Shaping an antibody Fv against an acyl carrier protein

The target is acyl carrier protein from Pelodictyon phaeoclathratiforme: MTAAEIKDKVYDIIVSKMGVNRDQIKMESKFSDDLGADSLDTVELIMELESEFGVQIPDEDAEKIGTVQQAIDYIVNKK

The binder starts as this antibody Fv: VH: QVQLVQSGAEVKKPGASVKVSCKASGYTFTNYVIHWVRQAPGQGLEWMGYIYPKYGITKYNEKFRGKATMTSDTSASTAYMELSSLRSDDTAVYYCARSAPGKRYFDYWGQGTTVTVSS VL: DIVMTQSPSTLSASVGDRVTITCKASQDISNKLAWYQQKPGKAPKLLISDASTLQSGVPSRFSGSGSGTEFTLTISSLQPDDFATYFCQQHLKSSATFGQGTKLEIK

Co-folded model of the target and the binder:
């Protein structure tokens, strides 16, 4: 799976789980400050990333995922 | 079959508190979000907040912050909402309702609990 | 907050009529709009999610349409069981907001 394919799937998940329009999403977007995510939205995002990409995201790593870029980078590094 | 059964009607005096229960059956309680919605007499529906029992995460409508406290007991598959410092304008029917994570619409509702606050 | 505004507030109609209820959102909510039916003394019942997705067990005379900021609920041929109050609800955000309701009364 290419980085471009990972980005596309991550955008789809953000649209679905955070209730935003796709054109609101930028790589530098902060989930809380820019996309309006609350704690429930963040939990749902992490769970869907784990399911979609077949990875496990420990709580300590999840705490470091605050932007769209950080989410994509995490998945790319895990493969 | 999915079912949410709420505790019975309550009559309270101003300044008291009340704790409403919402017992879930027919599904895995921790996999769904429980919302609380109120309806004052002759009025529409007003969202009060939610609890996600799996993580104990809560969110309150700012209007009800400090008024409502939402908790859950996962071993009893039961959500609770406590209303404090009751006033006459807290008189309403209080519903619990569930949503699947990420869906944010309410597919099953409790039967409602009438709370009447009178002097 | 995303403000949901319904029209009309009250609608009088006869059995067999086609009725339309409108819901407007204060901002773009995509298709994230649900419709509920509520009868006196009862909890609301979910009819439609995602603007147009009919829930299981809901009669096919109910339909929904719209996206962005304007949405409609249509009942193609009213039945006696359909006289109730109807609410729209945005489900874009987990902090739900509802329209004020439309009471559908027998003429």
């Amino acid at each position: 799976m290419t980085a471009a394919e990972i980005k596309d799937k991550v955008y789809d998940i953000i649209v679905s789980k955070m209730g935003v329009n796709r054109d609101q999403i930028k790589m530098e977007s902060k989930f809380s400050d820019d996309l309006g995510a609350d704690s429930l939205d963040t939990v749902e995002l992490i769970m869907e990333l784990e399911s979609e990409f077949g990875v496990q995201i420990p709580d300590e790593d999840a705490e470091k995922i605050g932007t769209v870029q950080q989410a994509i980078d995490y998945i790319v590094n895990k493969k | 079959q999915v079912q949410l059964v709420q505790s019975g009607a309550e009559v309270k005096k101003p300044g008291a508190s009340v704790k409403v229960s919402c017992k879930a059956s027919g599904y895995t309680f921790t996999n769904y979000v429980i919302h609380w919605v109120r309806q004052a007499p002759g009025q529409g529906l007003e969202w009060m907040g939610y609890i996600y029992p799996k993580y104990g995460i809560t969110k309150y409508n700012e209007k009800f912050r400090g008024k409502a406290t939402m908790t859950s007991d996962t071993s009893a598959s039961t959500a609770y909402m406590e209303l404090s410092s009751l006033r006459s304008d807290d008189t309403a029917v209080y519903y619990c309702a569930r949503s699947a994570p990420g869906k944010r619409y309410f597919d099953y509702w409790g039967q409602g609990t009438t709370v009447t606050v009178s002097s | 907050d995303i403000v949901m505004t319904q029209s009309p507030s009250t609608l009088s109609a006869s059995v067999g009529d086609r009725v339309t209820i409108t819901c407007k959102a204060s901002q773009d909510i995509s298709n994230k709009l649900a419709w509920y039916q509520q009868k006196p003394g009862k909890a609301p019942k979910l009819l439609i999610s995602d603007a147009s997705t009919l829930q299981s067990g809901v009669p096919s005379r109910f339909s929904g349409s719209g996206s962005g900021t304007e949405f409609t609920l249509t009942i193609s041929s009213l039945q006696p069981d359909d006289f109730a109050t109807y609410f729209c609800q945005q489900h874009l955000k987990s902090s739900a907001t509802f329209g004020q309701g439309t009471k559908l009364e027998i003429k």

The target site spans Ser16 to Gly19, a mostly helical stretch from Asp38 to Met47, and Asp59. Hydrophobic Leu40, Val43 and Met47 lie among acidic Asp38, Asp41 and Glu44.

Binder residues are marked VH or VL and numbered sequentially along each chain; unmarked residues are the target's. Every structure, gain, loss and neutral effect here is a computational estimate, not a measurement. Each variant is made from the baseline, the best design so far, and compared with it.

VH Tyr52, in CDR-H2, rests against Leu40. What follows from changing VH tyrosine 52 to phenylalanine?

Prediction: The swap is predicted to be harmless but no improvement, so the baseline stays. The ring touches Leu40 and Val43, and the hydroxyl seems dispensable.

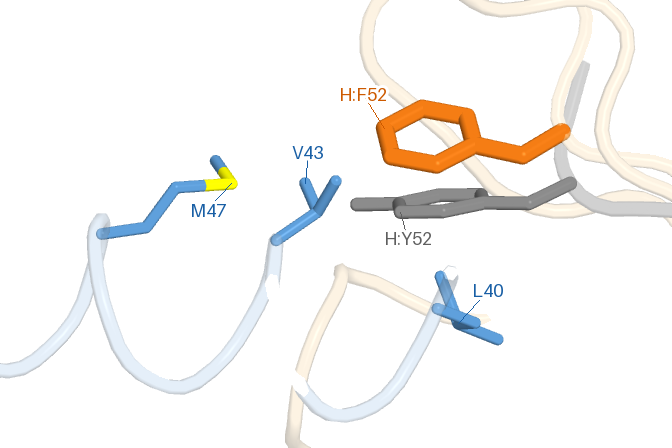
VH tyrosine 52 (gray) to phenylalanine (orange), with target Leu40, Val43 and Met47 in blue. Dashes in these pictures mark polar contacts in a single prediction; the discussion ignores those that don't recur across predictions.

VH Lys59, also in CDR-H2, forms a salt bridge with Asp38. How does VH lysine 59 to histidine fare?

Prediction: It is expected to hurt greatly. No reliable pose emerges, but shorter, mostly neutral histidine probably cannot sustain the charge pair.

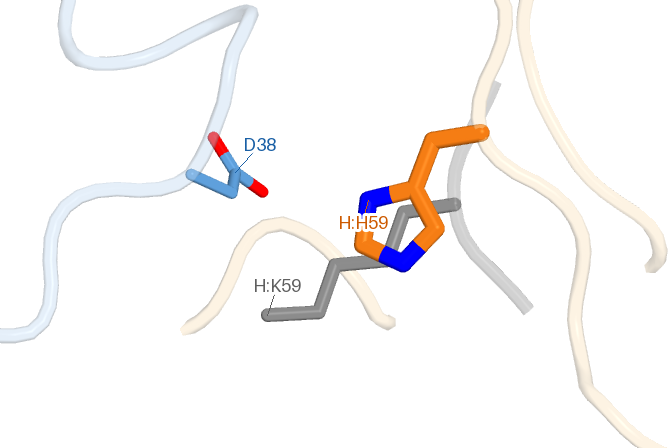
VH lysine 59 to histidine, beside Asp38.

VH Pro101, in CDR-H3, only grazes Glu44. What about VH proline 101 to leucine?

Prediction: This is expected to enhance affinity and becomes the baseline. Leucine lies against Leu40, Glu44 and Met47, probably covering hydrophobic surface that proline leaves exposed.

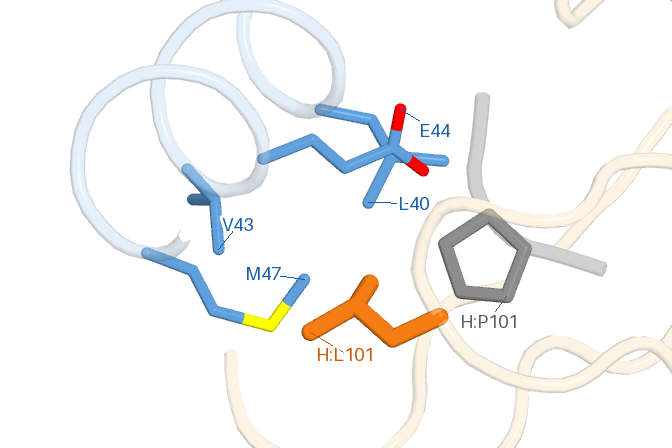
VH proline 101 to leucine, with Leu40, Val43, Glu44 and Met47.

VH Tyr52 still contacts Leu40. What does VH tyrosine 52 to arginine do?

Prediction: The swap is predicted to be very harmful, leaving no dependable pose. Since phenylalanine is tolerated, Leu40 likely prefers a ring to a charged neighbor.

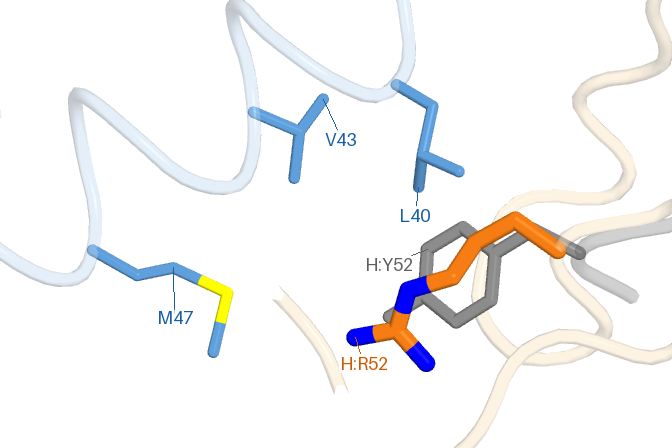
VH tyrosine 52 to arginine, near Leu40, Val43 and Met47.

VH Tyr50 (CDR-H2) and VL Ser94 (CDR-L3) both hydrogen-bond to Asp38, and the tyrosine touches Leu40. What if VH tyrosine 50 to histidine accompanies VL serine 94 to threonine?

Prediction: The pair is expected to help, and both swaps enter the baseline. Histidine keeps only the Leu40 contact, while threonine retains its hydrogen bond and nestles against Asp38 and Leu40. Its added methyl may improve the fit, though neither swap is isolated.

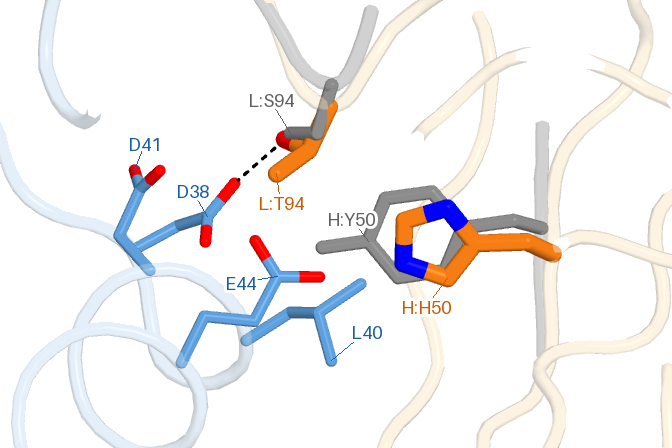
VH tyrosine 50 to histidine and VL serine 94 to threonine, with Asp38 and Leu40.

With VL Thr94 now meeting Asp38 and Leu40, how does VL threonine 94 to glutamate compare?

Prediction: It is expected to reduce affinity. Glutamate hydrogen-bonds to Ser39 and the Leu40 backbone, but sits near Asp38, Asp41 and Glu44, and CDR-H3 loses hydrogen bonds to Lys17 and Glu44. Repulsion and extra length may both contribute.

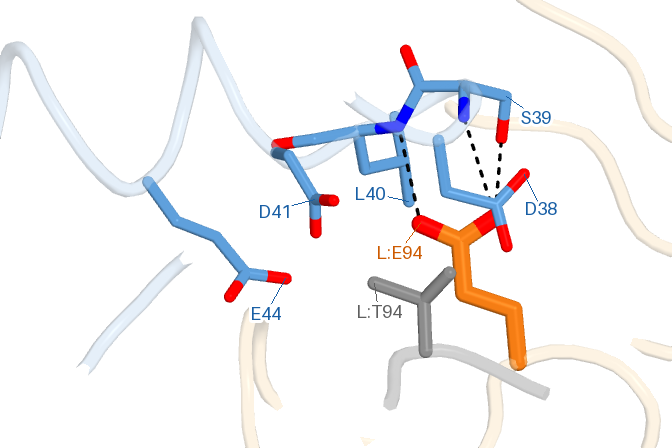
VL threonine 94 to glutamate, among Asp38, Ser39, Asp41 and Glu44.

VH Leu101 now touches Val43, Glu44 and Met47, and VL Lys93 (CDR-L3) hydrogen-bonds to the Met18 backbone. What comes of VH leucine 101 to proline plus VL lysine 93 to arginine?

Prediction: Together they are expected to hurt badly, and the binder cannot be placed reliably. Undoing the helpful leucine is a plausible cause; arginine's share is unknown.

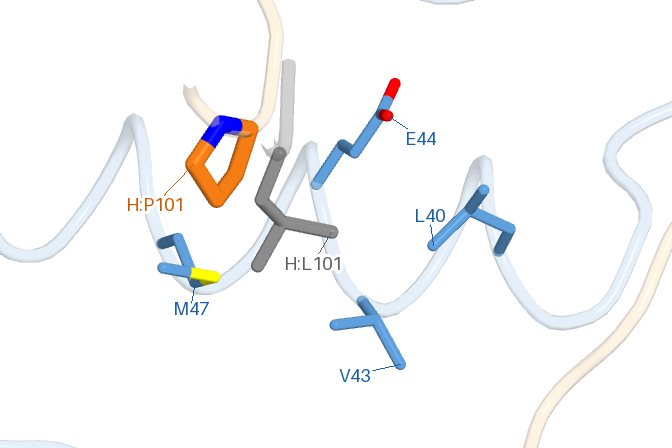
VH leucine 101 to proline, with Leu40, Val43, Glu44 and Met47.

In CDR-H2, VH Tyr52 meets Leu40 and VH Tyr55 meets Val43. What about VH tyrosine 52 to phenylalanine with VH tyrosine 55 to lysine?

Prediction: This variant is predicted to be helpful and becomes the baseline. Both contacts persist, and lysine adds a salt bridge to Asp59. Because phenylalanine alone made little difference earlier, lysine probably supplies the gain.

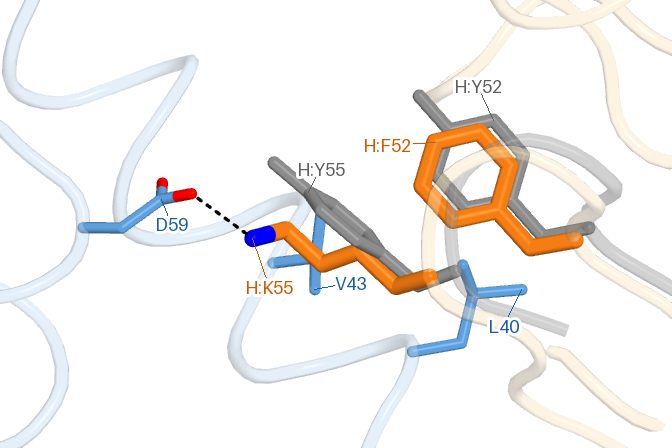
VH tyrosine 52 to phenylalanine and VH tyrosine 55 to lysine, with Leu40, Val43 and Asp59.

VH Ile57, in CDR-H2, leans on Ser39. What is the effect of VH isoleucine 57 to methionine?

Prediction: It is expected to reduce affinity sharply. Methionine reaches Val43 as well as Ser39, but VL Thr94 no longer presses against Asp38. A flexible chain may fit less well than a branched one, though the contacts hardly explain so large a loss.

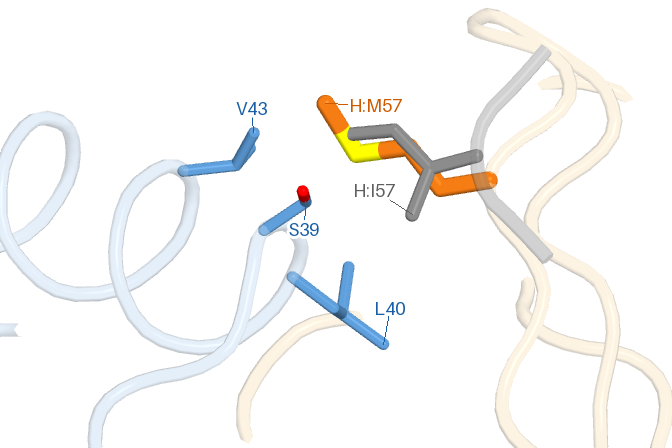
VH isoleucine 57 to methionine, near Ser39, Leu40 and Val43.

At the same Ser39 contact, how does VH isoleucine 57 to leucine fare?

Prediction: The swap is expected to hurt. Leucine still touches Ser39, yet VL Thr94 again loses its packing against Asp38. As the side chains are isomers, the branch position seems to matter.

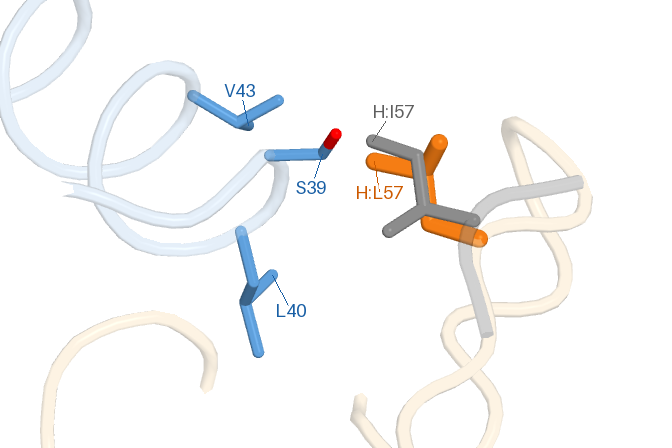
VH isoleucine 57 to leucine, near Ser39, Leu40 and Val43.

VL Lys93 donates a hydrogen bond to the Met18 backbone. What does VL lysine 93 to glutamine bring?

Prediction: Glutamine is predicted to be harmful. It finds no lasting target contact, perhaps because it is shorter and uncharged.

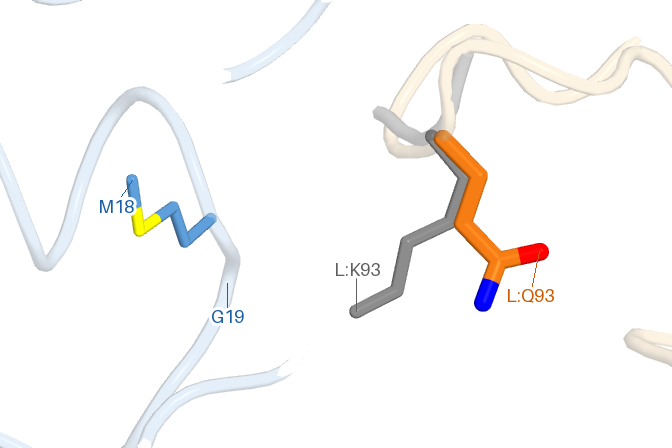
VL lysine 93 to glutamine, beside Met18 and Gly19.

VH Leu101 lies across Val43, Glu44 and Met47. What about VH leucine 101 to tyrosine?

Prediction: This is expected to hurt greatly. Tyrosine keeps those contacts and hydrogen-bonds to the backbone of Val43 and Glu44, but VH Val33 in CDR-H1 loses Leu40. The larger ring may displace neighboring packing.

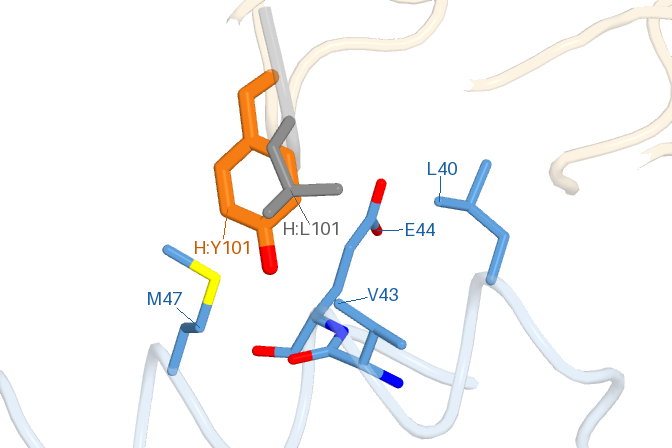
VH leucine 101 to tyrosine, with Leu40, Val43, Glu44 and Met47.

Starting from that same leucine, and from VL Thr94 against Asp38 and Leu40, what follows VH leucine 101 to proline plus VL threonine 94 to serine?

Prediction: These reversions are predicted to be very harmful. Proline holds only Met47, and serine merely brushes Asp38 and Asp41. Lost packing at either position could be responsible.

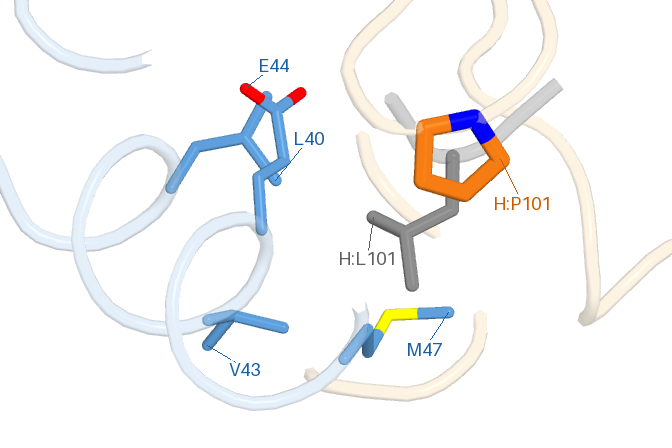
VH leucine 101 to proline, facing Leu40, Val43, Glu44 and Met47.

VL Thr94 hydrogen-bonds to Asp38 and touches Leu40. How does VL threonine 94 to arginine compare?

Prediction: Arginine is expected to reduce affinity substantially. It keeps Leu40 and forms salt bridges with Asp38, Asp41 and Glu44, while VL Lys93 loses its Met18 bond. Long residues of either charge fare poorly here, suggesting that compactness matters.

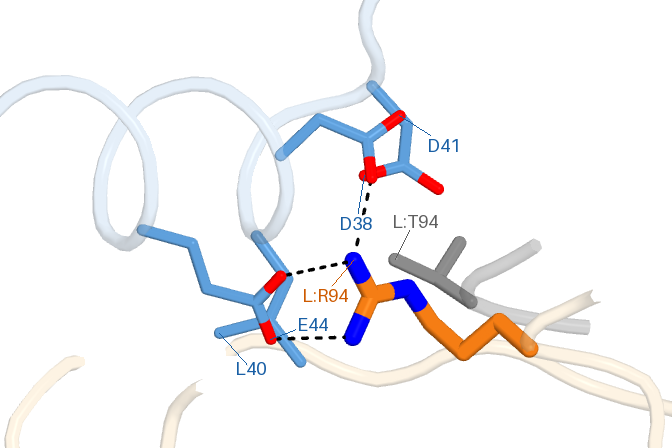
VL threonine 94 to arginine, among Asp38, Leu40, Asp41 and Glu44.

The backbone of VH Gly102 (CDR-H3) hydrogen-bonds to Glu44, while VL Thr94 meets Asp38 and Leu40. What about VH glycine 102 to leucine with VL threonine 94 to serine?

Prediction: The pair is expected to hurt severely. Both hydrogen-bond as before and the new leucine touches Lys17 and Glu44, but serine lacks threonine's packing and VH Leu101 loses Val43 and Glu44. Added bulk may shift the loop, though the swaps cannot be separated.

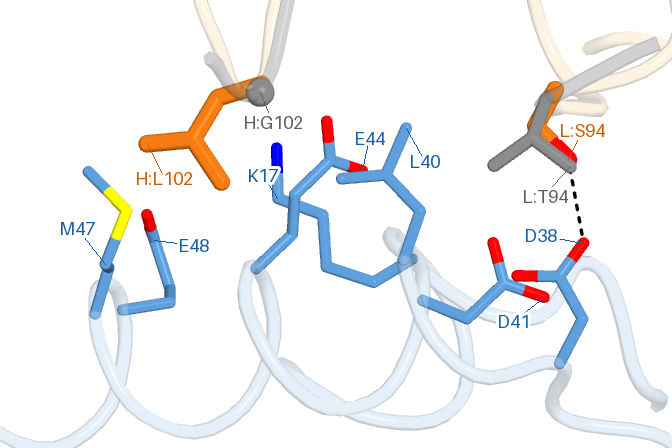
VH glycine 102 to leucine and VL threonine 94 to serine, with Lys17, Asp38, Leu40 and Glu44.

VH Lys55 engages Val43 and Asp59; VH Leu101 covers Val43, Glu44 and Met47. What results from VH lysine 55 to asparagine and VH leucine 101 to aspartate?

Prediction: This variant is predicted to be very harmful and yields no trustworthy pose. It presumably forfeits the Asp59 salt bridge while putting an acid beside Glu44.

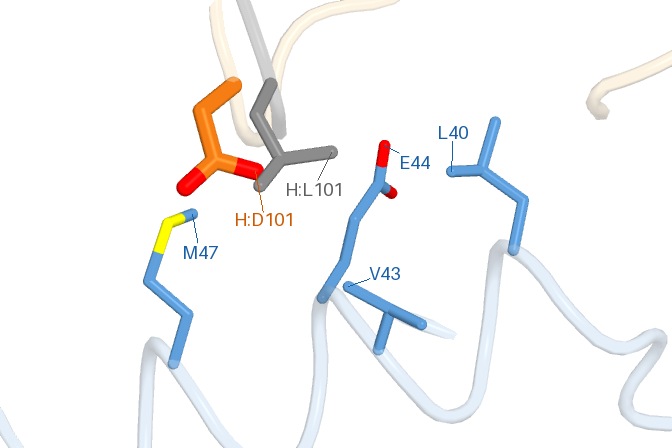
VH leucine 101 to aspartate, laid onto the baseline's pose, with Val43, Glu44 and Met47.

VH Ile57 touches Ser39, whereas VL Lys32 (CDR-L1) has no consistent target partner. How does VH isoleucine 57 to leucine fare with VL lysine 32 to tyrosine?

Prediction: The combination is expected to hurt greatly. Leucine keeps Ser39 and tyrosine touches and hydrogen-bonds to Ser16, but VL Lys93 and VL Thr94 lose their bonds to Met18 and Asp38. Leucine alone costs less, so tyrosine probably adds harm by shifting CDR-L3.

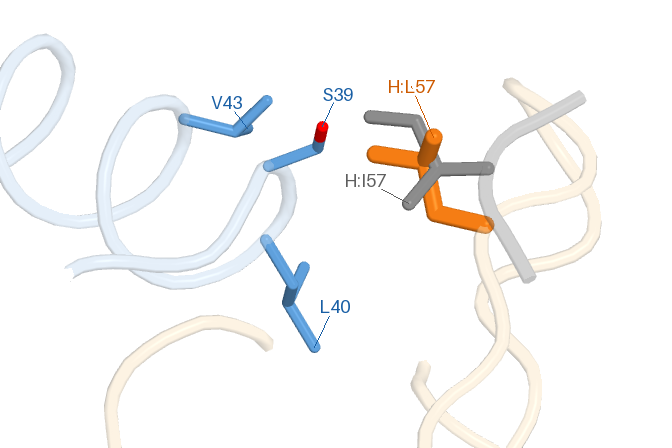
VH isoleucine 57 to leucine, beside Ser39, Leu40 and Val43.

VH Ile57 meets Ser39, and VH Lys59 pairs with Asp38. What about VH isoleucine 57 to threonine with VH lysine 59 to asparagine?

Prediction: These swaps are expected to reduce affinity markedly. Both residues still touch their partners, but the salt bridge disappears, as does packing of VH Lys55 against Val43 and VL Thr94 against Asp38. The lost charge likely matters, as with histidine earlier, though threonine may contribute.

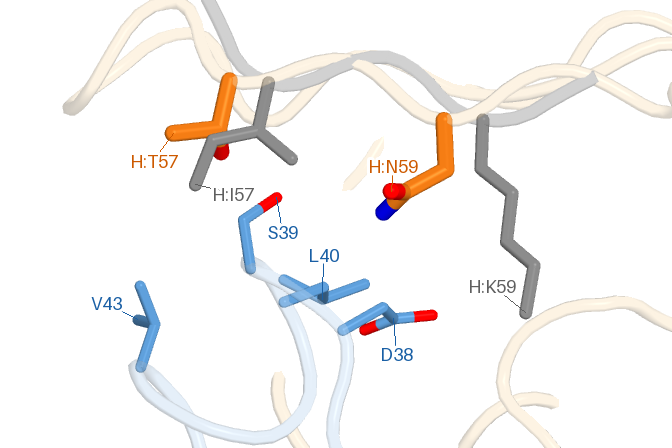
VH isoleucine 57 to threonine and VH lysine 59 to asparagine, with Asp38, Ser39 and Val43.

The best design overall carries VH His50, VH Phe52, VH Lys55, VH Leu101 and VL Thr94: VH: QVQLVQSGAEVKKPGASVKVSCKASGYTFTNYVIHWVRQAPGQGLEWMGHIFPKKGITKYNEKFRGKATMTSDTSASTAYMELSSLRSDDTAVYYCARSALGKRYFDYWGQGTTVTVSS VL: DIVMTQSPSTLSASVGDRVTITCKASQDISNKLAWYQQKPGKAPKLLISDASTLQSGVPSRFSGSGSGTEFTLTISSLQPDDFATYFCQQHLKTSATFGQGTKLEIK

Together these swaps are expected to enhance affinity greatly over the start, with moderate confidence in the modelled interface.

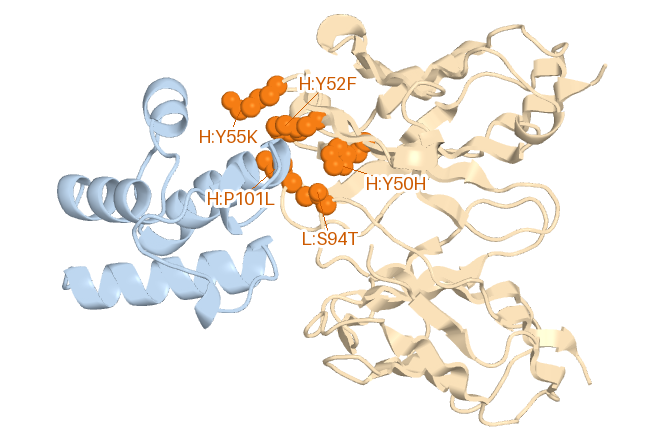
The final complex, with the target pale blue, the binder pale orange and changed side chains as orange spheres.

Against this target, the predictions favor a snug cover over Leu40, Val43 and Met47: VH Val33 and VH His50, an uncharged ring at VH 52, leucine at VH 101 and compact threonine at VL 94. Around it, they favor positive charges, with VH Lys55 at Asp59, VH Lys59 at Asp38 and the unvaried VH Arg104 at Asp41 and Glu44. They also support keeping VH Ile57 against Ser39, VL Lys93 at the Met18 backbone and, less certainly, glycine at VH 102.

They disfavor removing those lysines, placing acids near the target's acidic cluster, and enlarging VH 101 or VL 94. New contacts are a poor trade when making them disturbs the existing fit.